# Mutating a nanobody against a mycobacterial excisionase family protein

The target is an excisionase family DNA-binding protein from Mycobacteriaceae.

Target sequence: MANTWLMATEAADHAKVSTWTIREAVKQGELPAYAVGRSGRQYRLRVQDVDDWMMSRAWEPEWARPQNL

Starting nanobody, numbered sequentially along the chain: EVQLVESGGGLVQAGGSLGLSCSASGLTVRSAVNGWYRQAPGKQREFVARIFRSGALAYADTVKGRFTISRDNAKNTVYLQMNSLKPEDTAVYYCSSNVSIDAGYWGQGTLVTVSS

Predicted complex (target, then binder):
Amino acid sequence: MANTWLMATEAADHAKVSTWTIREAVKQGELPAYAVGRSGRQYRLRVQDVDDWMMSRAWEPEWARPQNL
Amino acid sequence: EVQLVESGGGLVQAGGSLGLSCSASGLTVRSAVNGWYRQAPGKQREFVARIFRSGALAYADTVKGRFTISRDNAKNTVYLQMNSLKPEDTAVYYCSSNVSIDAGYWGQGTLVTVSS
């Protein structure tokens, strides 16, 4: 089951985030996506990669933000 | 106890290359999601590169084609090879490892300065 393929909407449902969040992560190069179809404009994600991406986002400590004060 | 130790930072001329290493202890890099992030003065920390448990790679658009993430499971070490360096790559570089939703770790960072 680790290689189950998801559409962006299904990845969003799985991760409990908006579809926009998934699409932005793919656009910004943070989350791997695999082109499908002749045009290559459609893509699929691996469920394990979505899980890994979620784990990476959970560990963004407050000290990682710029200290402007 | 988990430790991540970055090394390889330094001063380099624009157009040059630099290789960063992240030695891990207390966890197995093969079983983790590993990444590199950077923080420039006055900016938010930004994603640079990630190697997924599947072996898939992800890069920020700003570094794609110039930087390469890899890992050596036998040495328990993650690498970031940086080529064609630009002054805007100047930052403190941090490695990360995430073994579960509740278990993520960061190194203390290594400074990379790219002079023009």

All structures and outcomes here come from computation, and none is an experimental measurement.

1. True or false: mutating the starting binder from F to W's smaller relative Y at position 52, and from I to H at position 101, changes binding very little. Prediction: False; modelled binding deteriorates sharply. Binder F52 in CDR2 lies against target P32, D49, D52 and W53, while I101 in CDR3 rests on target M55 and A58. Both mutations add polarity at packing sites, which may explain why the variant has no reliable placement, though their effects cannot be separated. The starting design remains the running best.

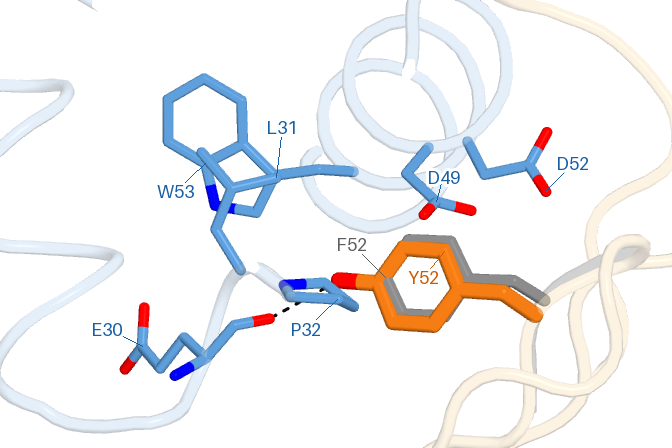
F to Y at binder position 52, with the old side chain gray, the new one orange, and target residues including P32, D49, D52 and W53 blue. Here and below, any dashes link polar atoms that lie close in one sampled model; some don't hold up in repeat predictions, and the text doesn't count them.

2. What is the expected effect of V to A at position 33, A to S at position 58 and G to S at position 104? Prediction: They are expected to diminish binding greatly. Binder V33 in CDR1 sits against target D52, binder A58 in CDR2 meets target E30, and G104 in CDR3 only grazes target W59. Shortening V33 and making A58 polar could weaken that packing, but the new complex is too uncertain to show it. The mutations are dropped.

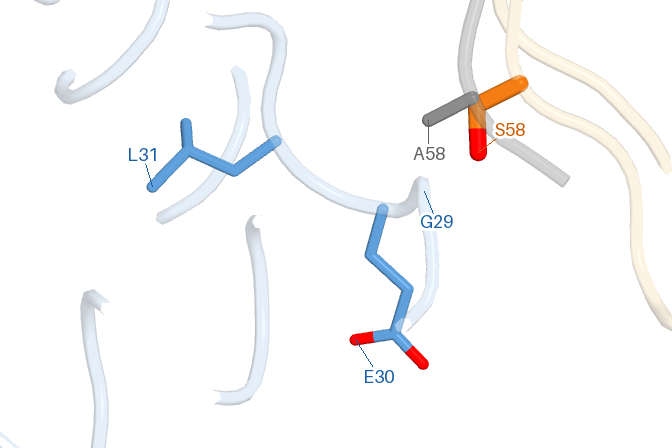
A to S at binder position 58, beside target G29, E30 and L31.

3. Is binding impaired by V to M at position 33, N to I at position 98 and S to I at position 100? Prediction: Yes, predicted binding is impaired. In the running best, binder V33 meets target D52, while in CDR3, N98 leans on target M55 and S100 brushes M55 and W59. Hydrophobic replacements might seem suited to methionine and tryptophan, yet no dependable arrangement emerges. Their shapes may fit poorly, and none is kept.

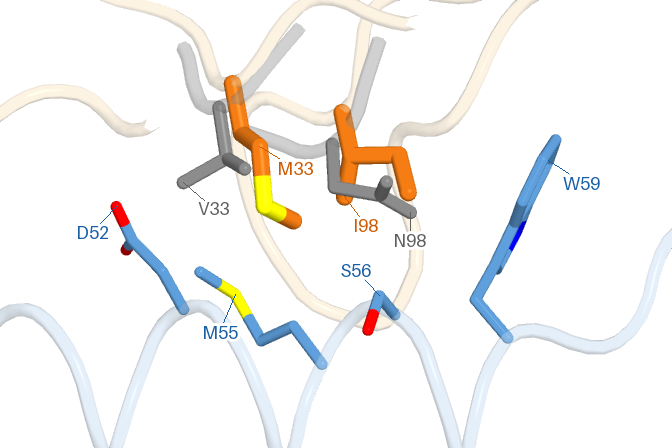
V to M at binder position 33 and N to I at 98, with target D52, M55, S56 and W59.

4. Briefly, what do A to T at position 58, A to F at position 103 and G to W at position 104 do to binding? Prediction: They impair it in the model. Binder A58 rests on target E30, and CDR3 residues A103 and G104 scarcely reach target W59. Large rings could in principle stack on that tryptophan, but the variant cannot be placed with confidence, so crowding is only a guess. The running best stands.

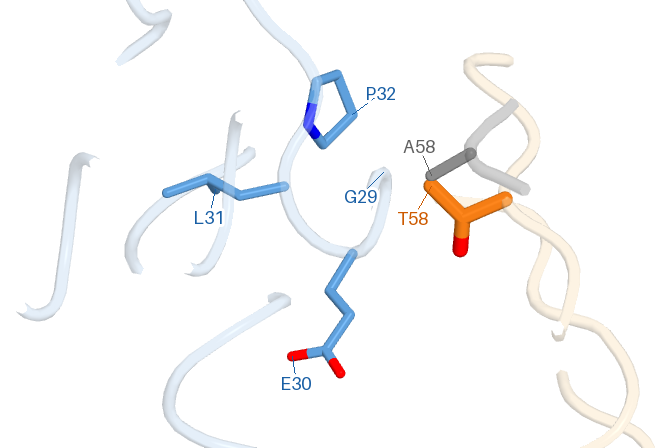
A to T at binder position 58, near target G29, E30 and P32.

5. Could R to N at position 50 and S to H at position 54, both in CDR2, strengthen binding? Prediction: Yes, they are predicted to boost it. Binder R50 hydrogen-bonds to target S56 and the E30 backbone, whereas N50 only skims S56. Binder position 54 trades a hydrogen bond to target D49 for a hydrogen bond and packing with Q48. Elsewhere, binder R53 gains target M55, binder A58 replaces A56 against target P32, and binder I101 loses its backbone bond to target W59. Removing the long arginine may let the loop settle better, although neither mutation is tested alone. Both enter the running best.

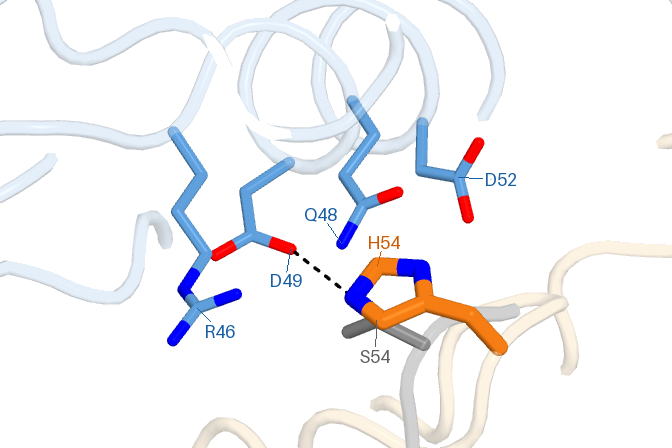
S to H at binder position 54, with target R46, Q48, D49 and D52.

6. Where does a design with A to S at position 58, N to F at position 98 and S to G at position 100 land relative to the running best? Prediction: Far below it. Binder S58 hydrogen-bonds to the backbone of target G29 and E30, F98 spreads from target M55 onto S56 and W59, and position 100 stays peripheral. Packing is lost between binder V33 and target M55, and between binder position 58 and target E30. These contacts do not explain so large a fall. The design is discarded.

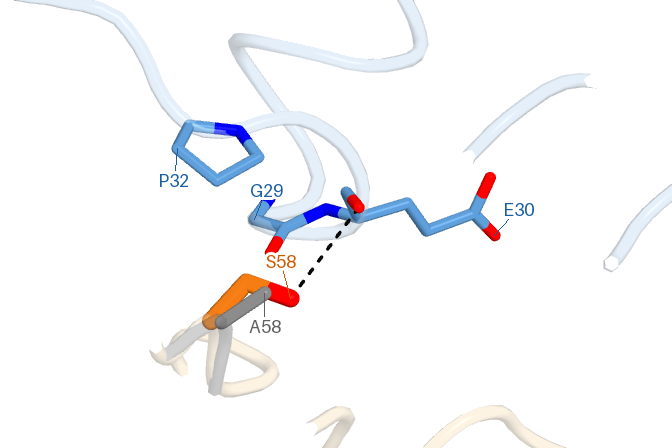
A to S at binder position 58, alongside target G29, E30 and P32.

7. True or false: N to F at position 50, Y to V at position 59 and S to K at position 100 change binding very little. Prediction: True; computed binding stays about level. Binder F50 now rests on target S56, and framework Y37 gains a hydrogen bond to that residue's backbone. In CDR2, V59 preserves the bond to target G29, which joins two backbones and so needs no particular side chain. Binder K100 still hardly reaches target M55. With no clear gain, the running best is unchanged.

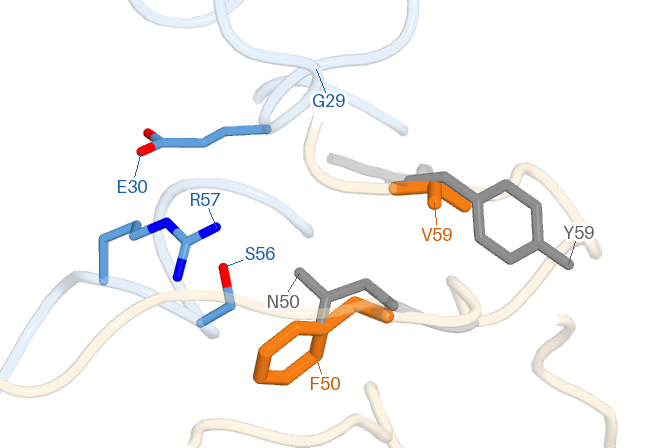
Y to V at binder position 59 and N to F at 50, with target G29, E30, S56 and R57.

8. What effect should we expect from F to I at position 52, L to Y at position 57 and Y to H at position 59? Prediction: Binding is expected to be much weaker. Within CDR2, L57 only brushes target P32 and Y59 bonds through its backbone, but F52 covers target P32, D49, D52 and W53. Losing its flat ring is therefore the likeliest cause, although no trustworthy complex is available to confirm this. Nothing carries forward.

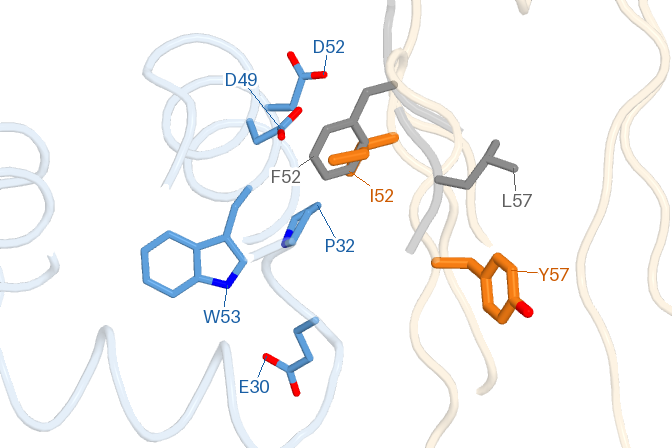
F to I at binder position 52 and L to Y at 57, near target P32, D49, D52 and W53.

9. Does binding suffer from R to L at position 53, L to F at position 57 and A to R at position 58? Prediction: Yes, severely, according to the model. Binder R53 in CDR2 forms a salt bridge with target D52, which leucine cannot do. Binder A58 sits against target E30 and P32, where arginine may be too large despite the nearby negative charge. The variant's placement is unresolved, so both reasons are inferences. The running best holds.

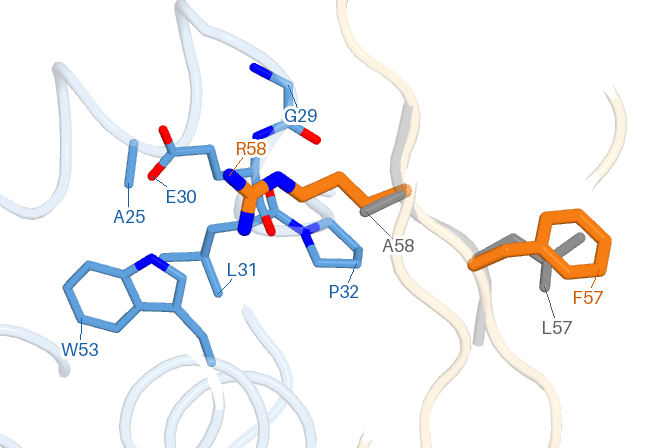
A to R at binder position 58 and L to F at 57, overlaid on the earlier design's pose near target E30, P32 and W53.

10. In short, how do R to Y at position 53, L to I at position 57 and V to S at position 99 affect binding? Prediction: They greatly impair modelled binding. Binder L57 and CDR3 residue V99 make only glancing contacts, whereas R53 pairs with target D52 and lies along M55. Tyrosine offers bulk without positive charge, so the missing salt bridge is a reasonable suspect, though the new contacts are uncertain. The design is set aside.

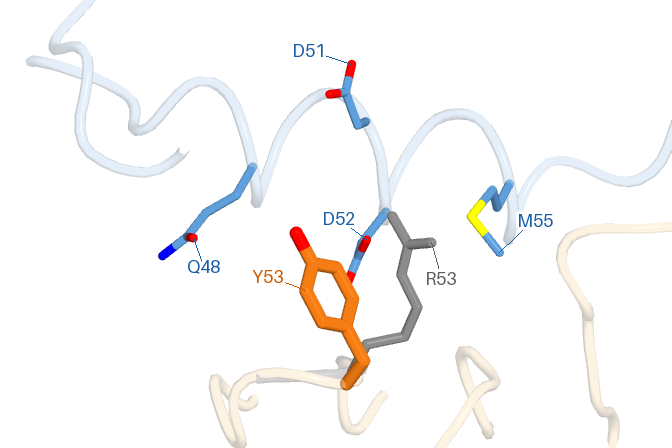
R to Y at binder position 53, superimposed on the earlier design's pose with target Q48, D51, D52 and M55.

11. Could V to F at position 33, L to V at position 57 and I to L at position 101 boost binding? Prediction: No, they are predicted to reduce it sharply. Binder V33 fits against target D52 and M55, binder I101 now meets target M54, and L57 remains marginal. The ring at 33 is the most drastic change and may not fit, but no credible complex emerges to show a clash. These mutations are not adopted.

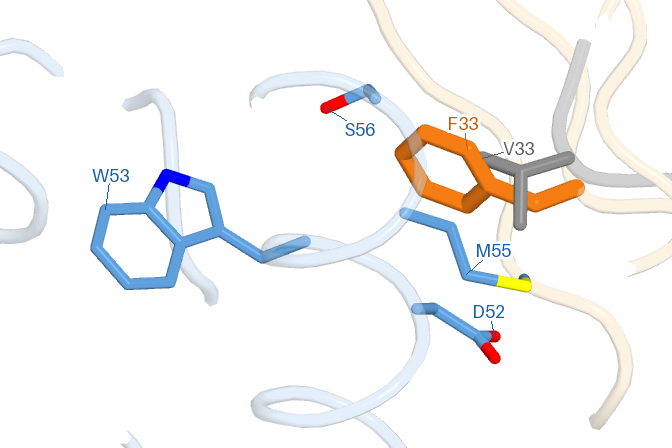
V to F at binder position 33, with target D52, W53, M55 and S56.

12. Where does a design with F to W at position 52 and N to A at position 98 stand against the running best? Prediction: Far below it. Beforehand, binder F52 occupies the patch around target P32 and W53, and N98 touches target M55. Afterwards the binder has no well-defined position. Tryptophan is aromatic too, but its larger ring system may overfill the site. The running best is retained.

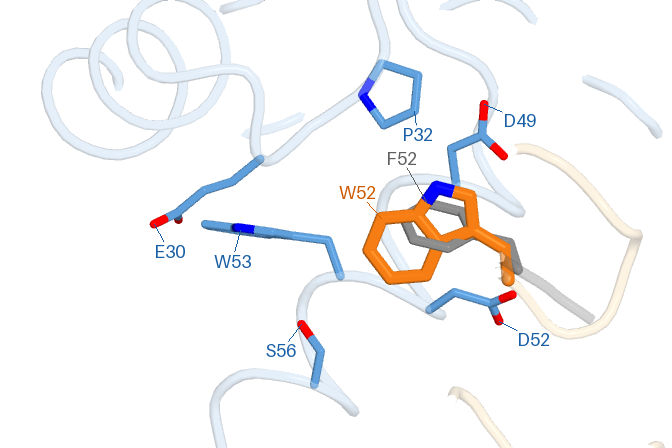
F to W at binder position 52, among target P32, D49, D52 and W53.

13. True or false: A to V at position 56, Y to T at position 59 and I to L at position 101 leave binding nearly unchanged. Prediction: False; predicted binding improves. Binder V56 in CDR2 presses on target P32, which alanine hardly reached. L101 keeps target M54 and adds M55, plus a backbone hydrogen bond to W59. T59 retains the backbone bond to target G29, framework D61 adds one to target Q28, and N50 now hydrogen-bonds to target S56. Closer hydrophobic fit and the added bonds plausibly share the credit. All three mutations join the running best.

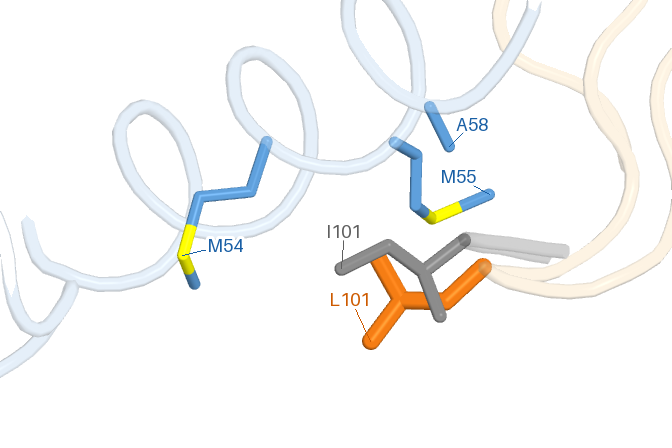
I to L at binder position 101, beside target M54, M55 and A58.

14. What is the expected result of R to S at position 53, L to Q at position 57 and T to Y at position 59? Prediction: A large loss of binding is expected. Binder S53 hydrogen-bonds to target D52, as does H54, but the salt bridge and arginine's packing on D52 and M55 are gone. Q57 makes no consistent contact. The bonds from binder positions 50, 59 and 61 to target S56, G29 and Q28 also disappear. The new hydrogen bonds apparently cannot cover these losses, and the design is dropped.

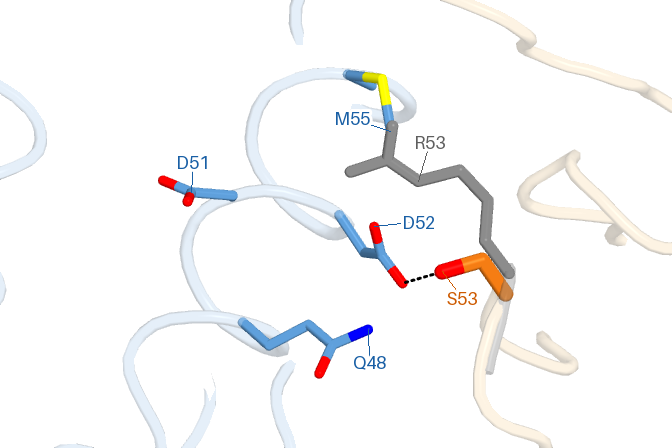
R to S at binder position 53, with target Q48, D51, D52 and M55.

15. Is binding impaired by H to S at position 54, N to A at position 98 and G to V at position 104? Prediction: Not at all; computed binding is enhanced. Binder S54 gives up histidine's packing on target Q48, A98 still meets target M55, and V104 lies against target R57, where glycine merely grazed W59. The binder shifts, so framework Y37 hydrogen-bonds to the backbone of target A58, F47 rests on that alanine, and D61 leans on target Q28. This broader framework contact may underlie the gain. The mutations carry forward together.

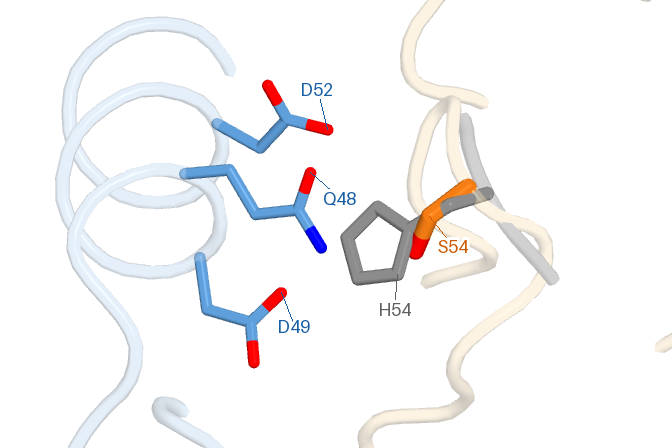
H to S at binder position 54, near target Q48, D49 and D52.

16. Briefly, what do V to R at position 33, N to E at position 50 and F to K at position 52 mean for binding? Prediction: They badly impair it in the model. Charges replace binder V33 against target D52, N50 at target S56, and the F52 ring beside target P32 and W53. Target D49 and D52 might attract arginine and lysine, but burying charges and losing the ring probably cost more. The variant cannot be reliably positioned and is not kept.

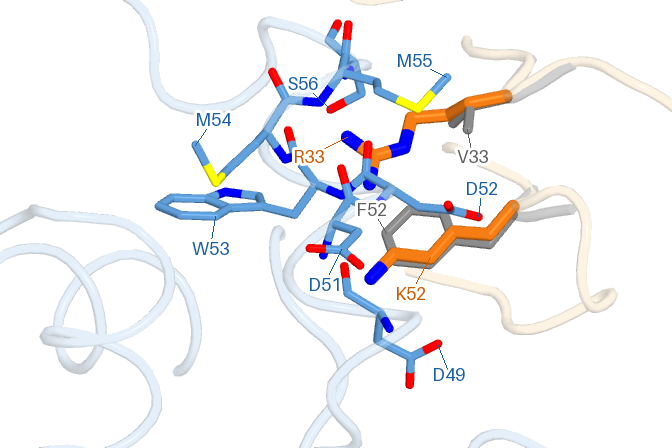
F to K at binder position 52 and V to R at 33, laid over the earlier design's pose with target D49, D52, W53 and S56.

The overall best is design 15, which has a confidently modelled interface and is predicted to bind far better than the start. It carries N50, V56, T59, A98, L101 and V104, with position 54 back at its original serine.

Final sequence: EVQLVESGGGLVQAGGSLGLSCSASGLTVRSAVNGWYRQAPGKQREFVANIFRSGVLATADTVKGRFTISRDNAKNTVYLQMNSLKPEDTAVYYCSSAVSLDAVYWGQGTLVTVSS

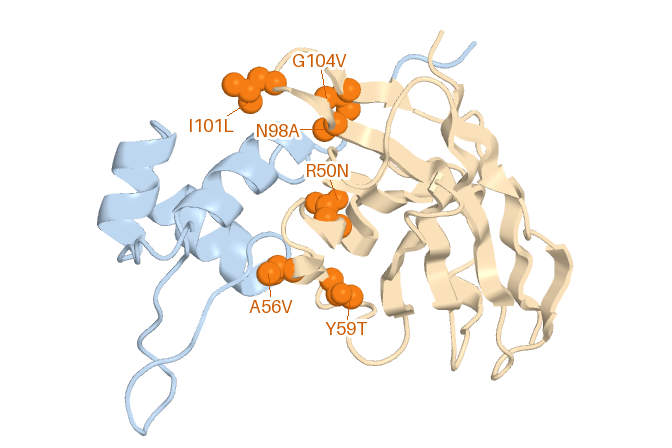
The final complex, with the target pale blue, the binder pale orange, and side chains that differ from the start as orange spheres.

The predictions favor a binder centered on CDR2, with F52 against target P32, D49, D52 and W53, and positively charged R53 paired with target D52. Every design replacing either residue fares far worse, even with another aromatic at 52, although other mutations always accompany the change. Around them, the predictions favor compact nonpolar side chains: V33 on target D52, V56 on P32, and A58 on E30 and P32.

In CDR3, modest aliphatic residues are favored as a group: A98 and L101 on the target's M54 and M55 patch, and V104 against target R57. Hydrogen bonds complete the interface, from binder N50 to target S56, from the backbones of T59 and D61 to target G29 and Q28, and from Y37 to the backbone of target S56 and A58. Binder positions 50, 54 and 59 each tolerate more than one side chain.

The predictions discourage removing the charge at 53, putting charges at 33, 50 and 52 together, and adding bulk at 33 or 58. A poor combination need not rule out each of its members, however, since A98 and L101 both appear in much worse designs as well as in the best one.